An antibody Fv against a Chitinophagaceae secretion system C-terminal sorting domain-containing protein

A tyrosine on a beta strand sits at the heart of this site, offering both a ring to pack against and a hydroxyl to hydrogen bond with. The target is a secretion system C-terminal sorting domain-containing protein from Chitinophagaceae, possibly just one domain of it. Structures and binding changes alike come from a model's prediction of each interface, not from measurement.

Target sequence: MSTSTLTEDRSQKRVQRITVYPNLVTQKKFWLQLYNVEQCVFTVQLYSLAGQQVFKHFLYHADFYSNHTILLPNHLPRGIYKVAVRYGDNHYVQPIVID

Starting Fv: VH: EVQLVQSGAEVKKPGESLKISCKGSGYDVSELLIGWVRQMPGKGLEWMGMIFIVESDIRYSPSFQGQVTISADKSITTAYLQWSSLKASDTAMYYCARMVFGPQRVTNAPWGQGTLVTVSS VL: DIVMTQTPLSSPVTLGQPASISCRSSQSLLSSSGNNALSWLQQRPGQPPRLLIYKASNRASGVPDRFSGSGAGTDFTLKISRVEAEDVGVYYCMQTLETLRTFGGGTKVEIK

Numbering runs sequentially along each chain. Binder residues are marked HC (heavy chain) or LC (light chain), and unmarked residues are the target's.

At the start, HC Leu33, HC Met50, HC Phe52 and LC Thr99 surround that tyrosine, Tyr60. HC Arg59 forms a salt bridge with Asp63, while CDR-L1 hydrogen bonds to the loop residues Gln16 and Glu38. Each design is made from the best design so far and compared with it, and only improvements are carried forward.

1. LC T99N, in CDR-L3, is disfavored by the calculation. The threonine hydrogen bonds to Gln39, Tyr60 and the Ala62 backbone, and rests against Tyr60 and Ala62. With asparagine, the complex cannot be placed reliably. Asparagine is also polar but lacks the branched shape and methyl group, so polarity alone may not suffice.

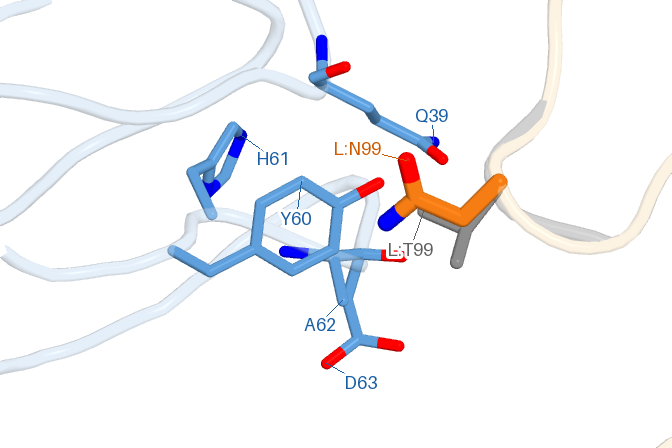
LC T99N is overlaid on the earlier pose near Gln39, Tyr60 and Ala62, with the old side chain gray, the new one orange and target residues blue. Here and below, any dashes link polar atoms that lie close in one sampled model; the text goes by what most predictions agree on, which may be fewer bonds.

2. With HC R59V/LC S33H, predicted binding is reduced. Valine cannot keep the CDR-H2 salt bridge to Asp63, and histidine puts a ring where a small CDR-L1 serine hydrogen bonds to Glu38. No trustworthy pose emerges, and either replacement could be responsible.

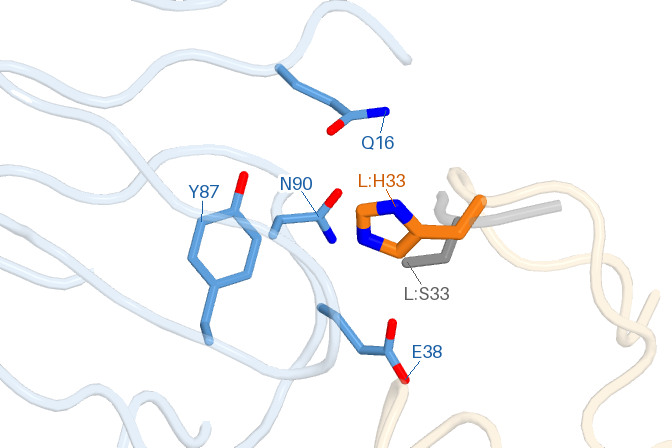
LC S33H is overlaid on the earlier pose beside Gln16, Glu38, Tyr87 and Asn90.

3. LC E98Y leaves predicted binding essentially unchanged. Glutamate and tyrosine both only graze Gln39 from this CDR-L3 position, which probably explains why trading a charge for a ring matters so little.

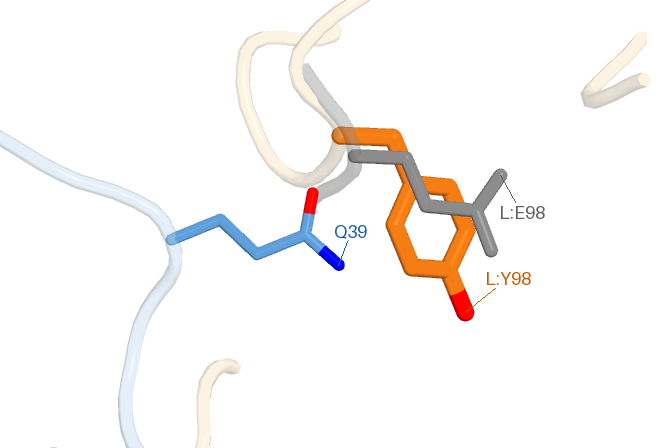
LC E98Y is shown with Gln39.

4. The calculation disfavors HC L33S, in CDR-H1. Leucine lies against Tyr60, whereas the serine design yields no dependable pose. A small polar side chain is probably a poor substitute for hydrophobic cover on the ring.

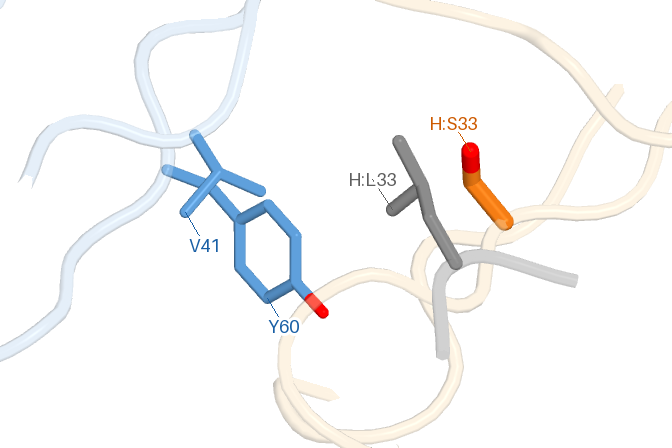
HC L33S is shown with Val41 and Tyr60.

5. With HC S30E/D57V, predicted binding is greatly improved, and this becomes the best design so far. In CDR-H1, HC Glu30 leans on Phe58 as the serine does. In CDR-H2, HC Val57 keeps the aspartate's marginal contact with Tyr60 and also brushes Ala62, while HC Leu33 gains contact with Val41. A longer side chain beside Phe58 or the loss of a charge near Tyr60 might help, but these modest shifts hardly explain so large a gain, and neither replacement can be credited alone.

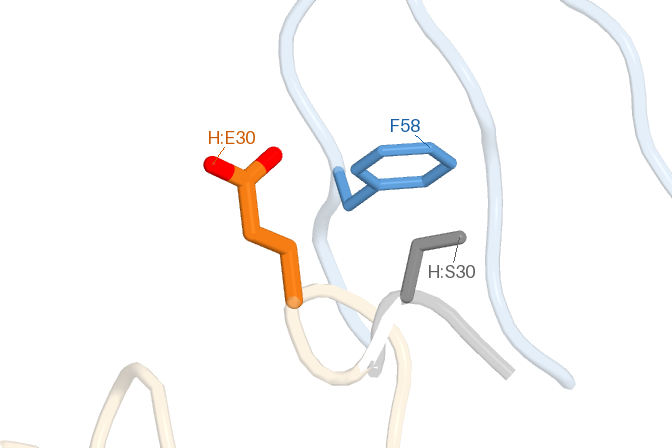
HC S30E is shown with Phe58.

6. HC E55I/LC T99Y is strongly disfavored by the calculation. Beforehand, HC Glu55 in CDR-H2 lies against Leu59, and LC Thr99 links Gln39, Tyr60 and Ala62. Afterward, the binding geometry is too uncertain to read. Tyrosine may be too bulky for the threonine's niche, though the isoleucine could also contribute.

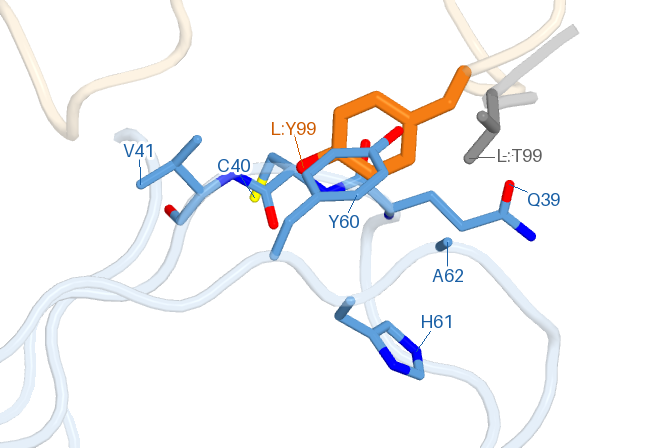
LC T99Y is overlaid on the earlier pose among Gln39, Val41, Tyr60 and Ala62.

7. Predicted binding is about the same with LC S31T. Threonine turns this CDR-L1 serine's glancing contact with Glu38 into packing, but an extra methyl beside a charged residue seems to offer little.

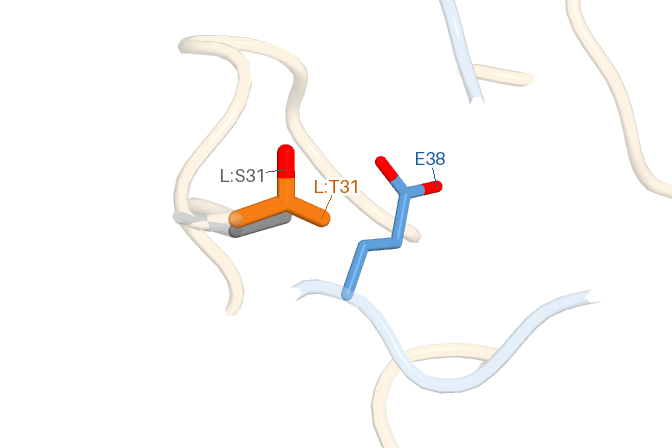
LC S31T is shown with Glu38.

8. HC P103S, in CDR-H3, is favored by the calculation and is carried forward. Proline sits against Asp89, whereas serine hydrogen bonds to Glu38 through both side chain and backbone, and the HC Gly102 backbone joins in. Removing proline frees an amide NH and relaxes the loop, which plausibly lets it adapt to this acidic patch.

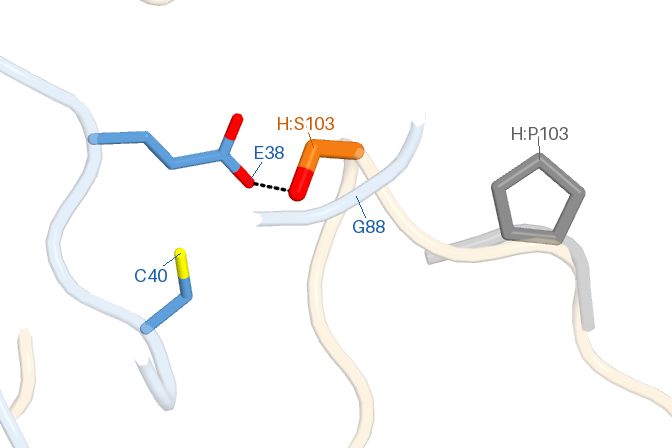
HC P103S is shown near Glu38, Cys40 and Gly88, with the old binder overlaid on the new pose.

9. LC S33M makes no clear difference to predicted binding. Methionine trades the serine's hydrogen bond to Glu38 for packing against Glu38, Tyr87 and Gly88. LC Ser31 and LC Ser32 gain hydrogen bonds to Glu38 as HC Gly102 and the HC Ser103 side chain lose theirs, so the changes may cancel.

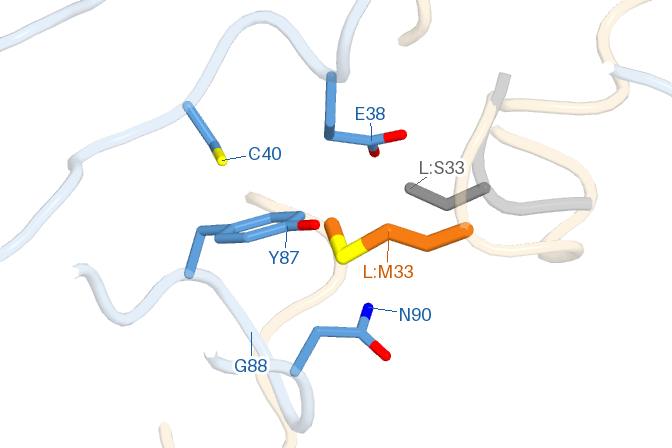
LC S33M is shown with Glu38, Tyr87 and Gly88.

10. For HC V57A/R59G, predicted binding is sharply reduced. Neither shortened CDR-H2 residue keeps a lasting hold on the target, and HC Phe101 loses contact with Gln39. New contacts from LC Lys55 to Asp89 and from HC Phe52 to Val41 do not compensate. The lost Asp63 salt bridge is the likeliest cause, although it is not tested alone.

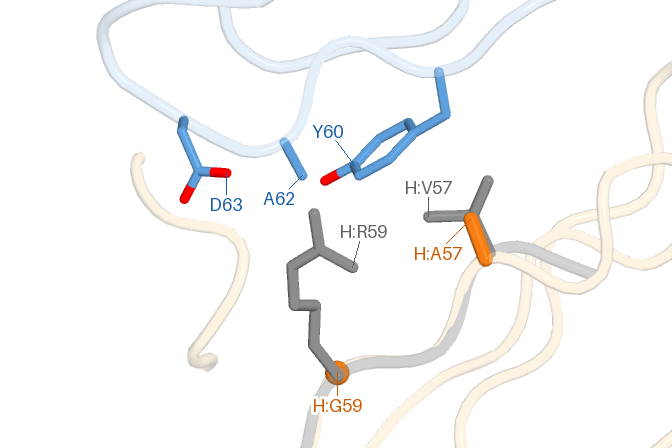
HC V57A/R59G is shown with Tyr60, Ala62 and Asp63.

11. The calculation disfavors LC E98Y/T99G. The new tyrosine settles against Gln39, but glycine gives up the threonine's hydrogen bonds and scarcely reaches Tyr60. Since LC E98Y alone is neutral in design 3, albeit on an earlier background, the glycine is the probable cause.

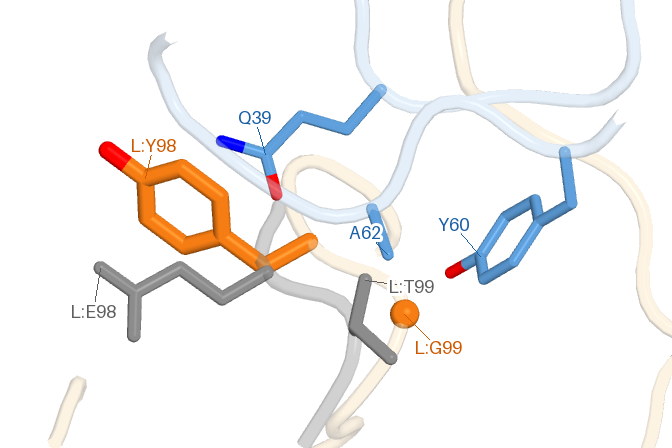
LC E98Y/T99G is shown with Gln39, Tyr60 and Ala62.

12. With LC S32E/N35S, in CDR-L1, predicted binding is effectively unchanged. LC Ser32 hydrogen bonds to Gln16 and the backbones of Asn36 and Glu38; glutamate instead lies against Arg17 and Val37 and bonds to Tyr87. LC Ser35 loses only a faint contact with Glu38. This loop appears able to exchange one set of partners for another.

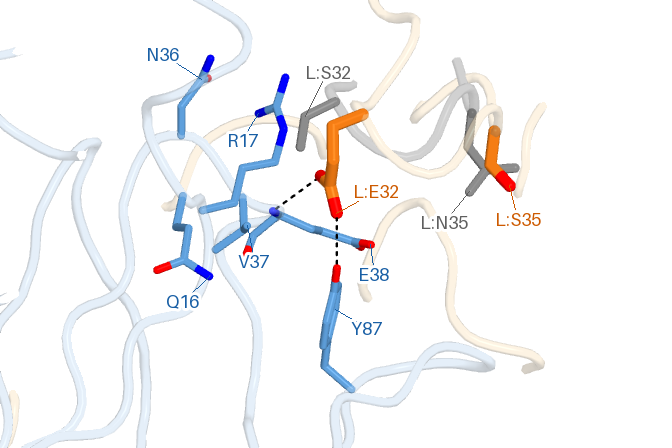
LC S32E/N35S is shown with Gln16, Arg17, Asn36, Val37, Glu38 and Tyr87.

13. HC S103G/LC L97Y is neither favored nor disfavored by the calculation. The CDR-H3 hydrogen bonds to Glu38 disappear while LC Ser31 gains one, and LC Tyr97 only skims Gln39, like the leucine. The gain in design 8 may therefore owe more to removing proline than to the serine's particular bonds.

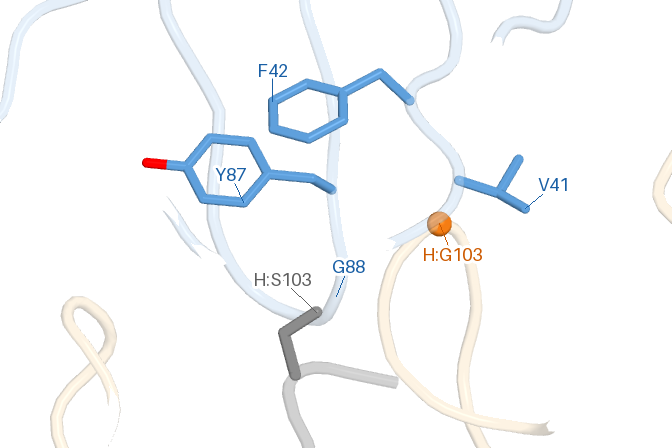
HC S103G is shown near Val41, Phe42, Tyr87 and Gly88, with the old binder overlaid on the new pose.

14. HC E31I, in CDR-H1, leaves predicted binding about level. Both side chains rest on Phe58, suggesting that this contact does not depend on charge. Nearby, HC Phe52 takes over Val41 from HC Leu33, and HC Glu55 gains a hydrogen bond to the Tyr60 backbone.

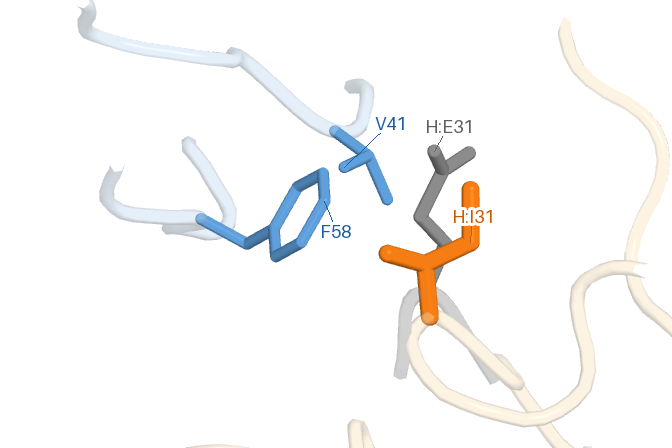
HC E31I is shown with Val41 and Phe58.

15. LC T99N, now made on the best design so far, greatly reduces predicted binding. Asparagine still hydrogen bonds to Gln39, Tyr60 and the Ala62 backbone, but the threonine's main-chain bond to Gln39 and its packing against Tyr60 are gone. LC Ser32 also stops packing against Gln16. Threonine's close fit seems to matter beyond its side-chain hydrogen bonds.

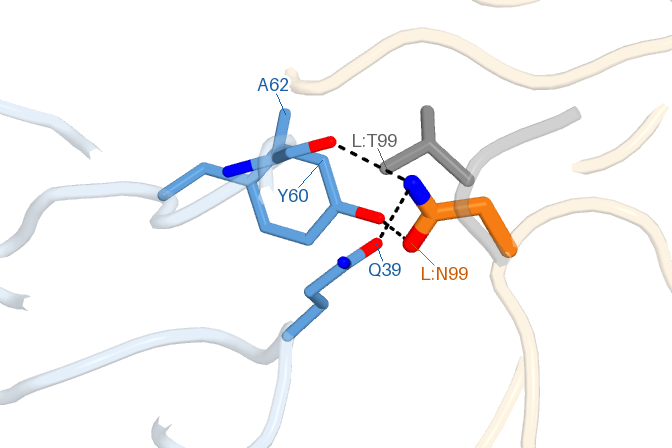
LC T99N is shown with Gln39, Tyr60 and Ala62.

16. HC E55K/LC S31R is disfavored by the calculation. Lysine loses the glutamate's hydrogen bond to His57 and its contact with Leu59. Arginine forms a salt bridge with Glu38, but HC Gly102 lets go of that residue, HC Phe52 of Phe58, and HC Phe101 of Gln39. Either the charge reversal or the arginine's bulk could be unsettling the interface.

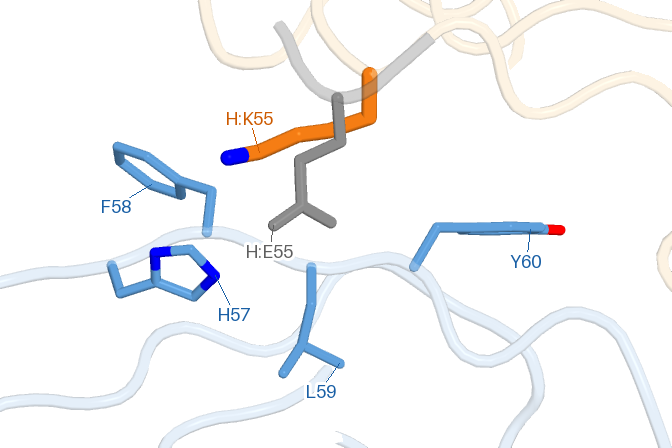
HC E55K is shown with His57, Phe58, Leu59 and Tyr60.

17. Predicted binding holds steady with HC S103Q/LC S32Q. HC Gln103 lies against Tyr87 and Gly88, and the CDR-H3 hydrogen bonds to Glu38 are lost. LC Gln32 keeps the backbone bond to Gln16, bonds to Asn36 and extends along Val37 and Glu38. The added packing may offset the lost bonds.

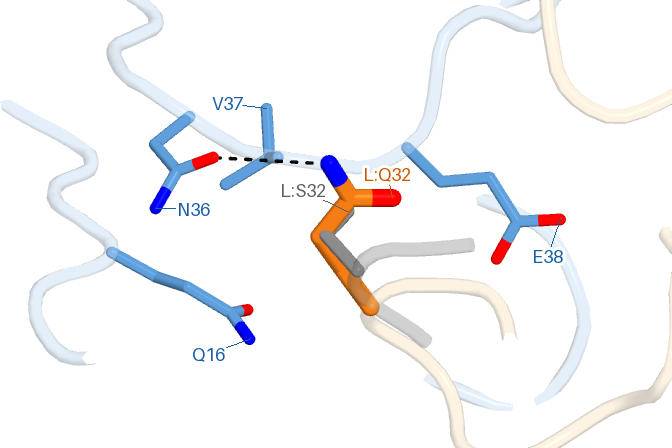
LC S32Q is shown with Gln16, Asn36, Val37 and Glu38.

18. With HC L33V, predicted binding is improved, and the replacement is kept. Valine stays against Tyr60 but no longer reaches Val41, while LC Thr99 gains packing against Ala62 and HC Glu55 loses it against Leu59. Unlike the serine of design 4, valine shortens the side chain while keeping it hydrophobic. That may let its neighbors settle around Tyr60, though the contacts do not establish this.

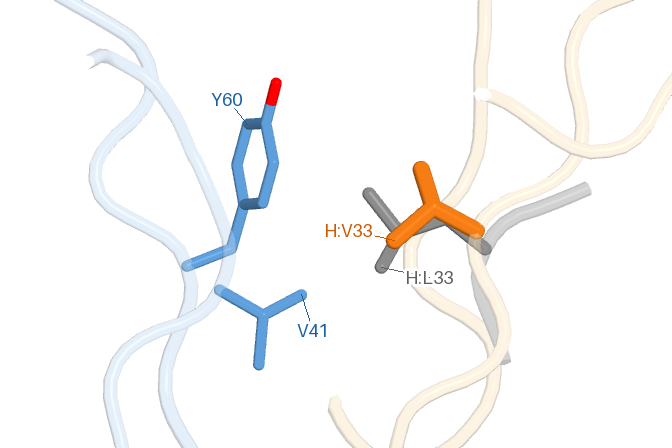
HC L33V is shown with Val41 and Tyr60.

The best design overall is design 18, carrying HC S30E/L33V/D57V/P103S and the original light chain. Its predicted binding is greatly improved over the start, and its interface is modelled with moderate confidence.

Final Fv: VH: EVQLVQSGAEVKKPGESLKISCKGSGYDVEELVIGWVRQMPGKGLEWMGMIFIVESVIRYSPSFQGQVTISADKSITTAYLQWSSLKASDTAMYYCARMVFGSQRVTNAPWGQGTLVTVSS VL: DIVMTQTPLSSPVTLGQPASISCRSSQSLLSSSGNNALSWLQQRPGQPPRLLIYKASNRASGVPDRFSGSGAGTDFTLKISRVEAEDVGVYYCMQTLETLRTFGGGTKVEIK

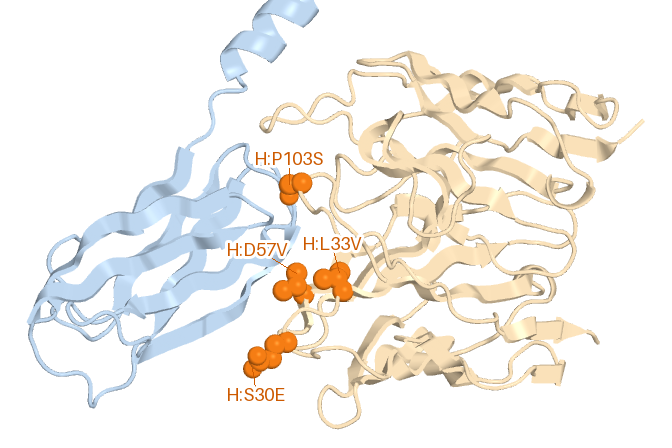
The whole final complex is shown with the target pale blue, the binder pale orange and the side chains that differ from the start as orange spheres.

The predictions favor a binder that fits closely around Tyr60. HC Val33, HC Met50, HC Phe52 and HC Phe101 provide the hydrophobic surround, although the last three are never varied. At HC 33, valine is preferred to leucine, and serine is best avoided. LC 99 calls for threonine, which combines packing with hydrogen bonds to Gln39, Tyr60 and Ala62; every design that replaces it is disfavored.

Around this core, the predictions favor keeping HC Arg59 opposite Asp63 and HC Glu55 beside His57, with the caveat that both are only changed alongside other residues. They also favor HC Glu30 and HC Val57 as a pair, and serine over proline at HC 103, where designs with glycine or glutamine do about as well. HC 31, LC 97, LC 98 and much of CDR-L1 tolerate replacements without a predicted gain. The trade to avoid is a new contact at these edges at the expense of the fit around Tyr60 or the charged residues that flank it.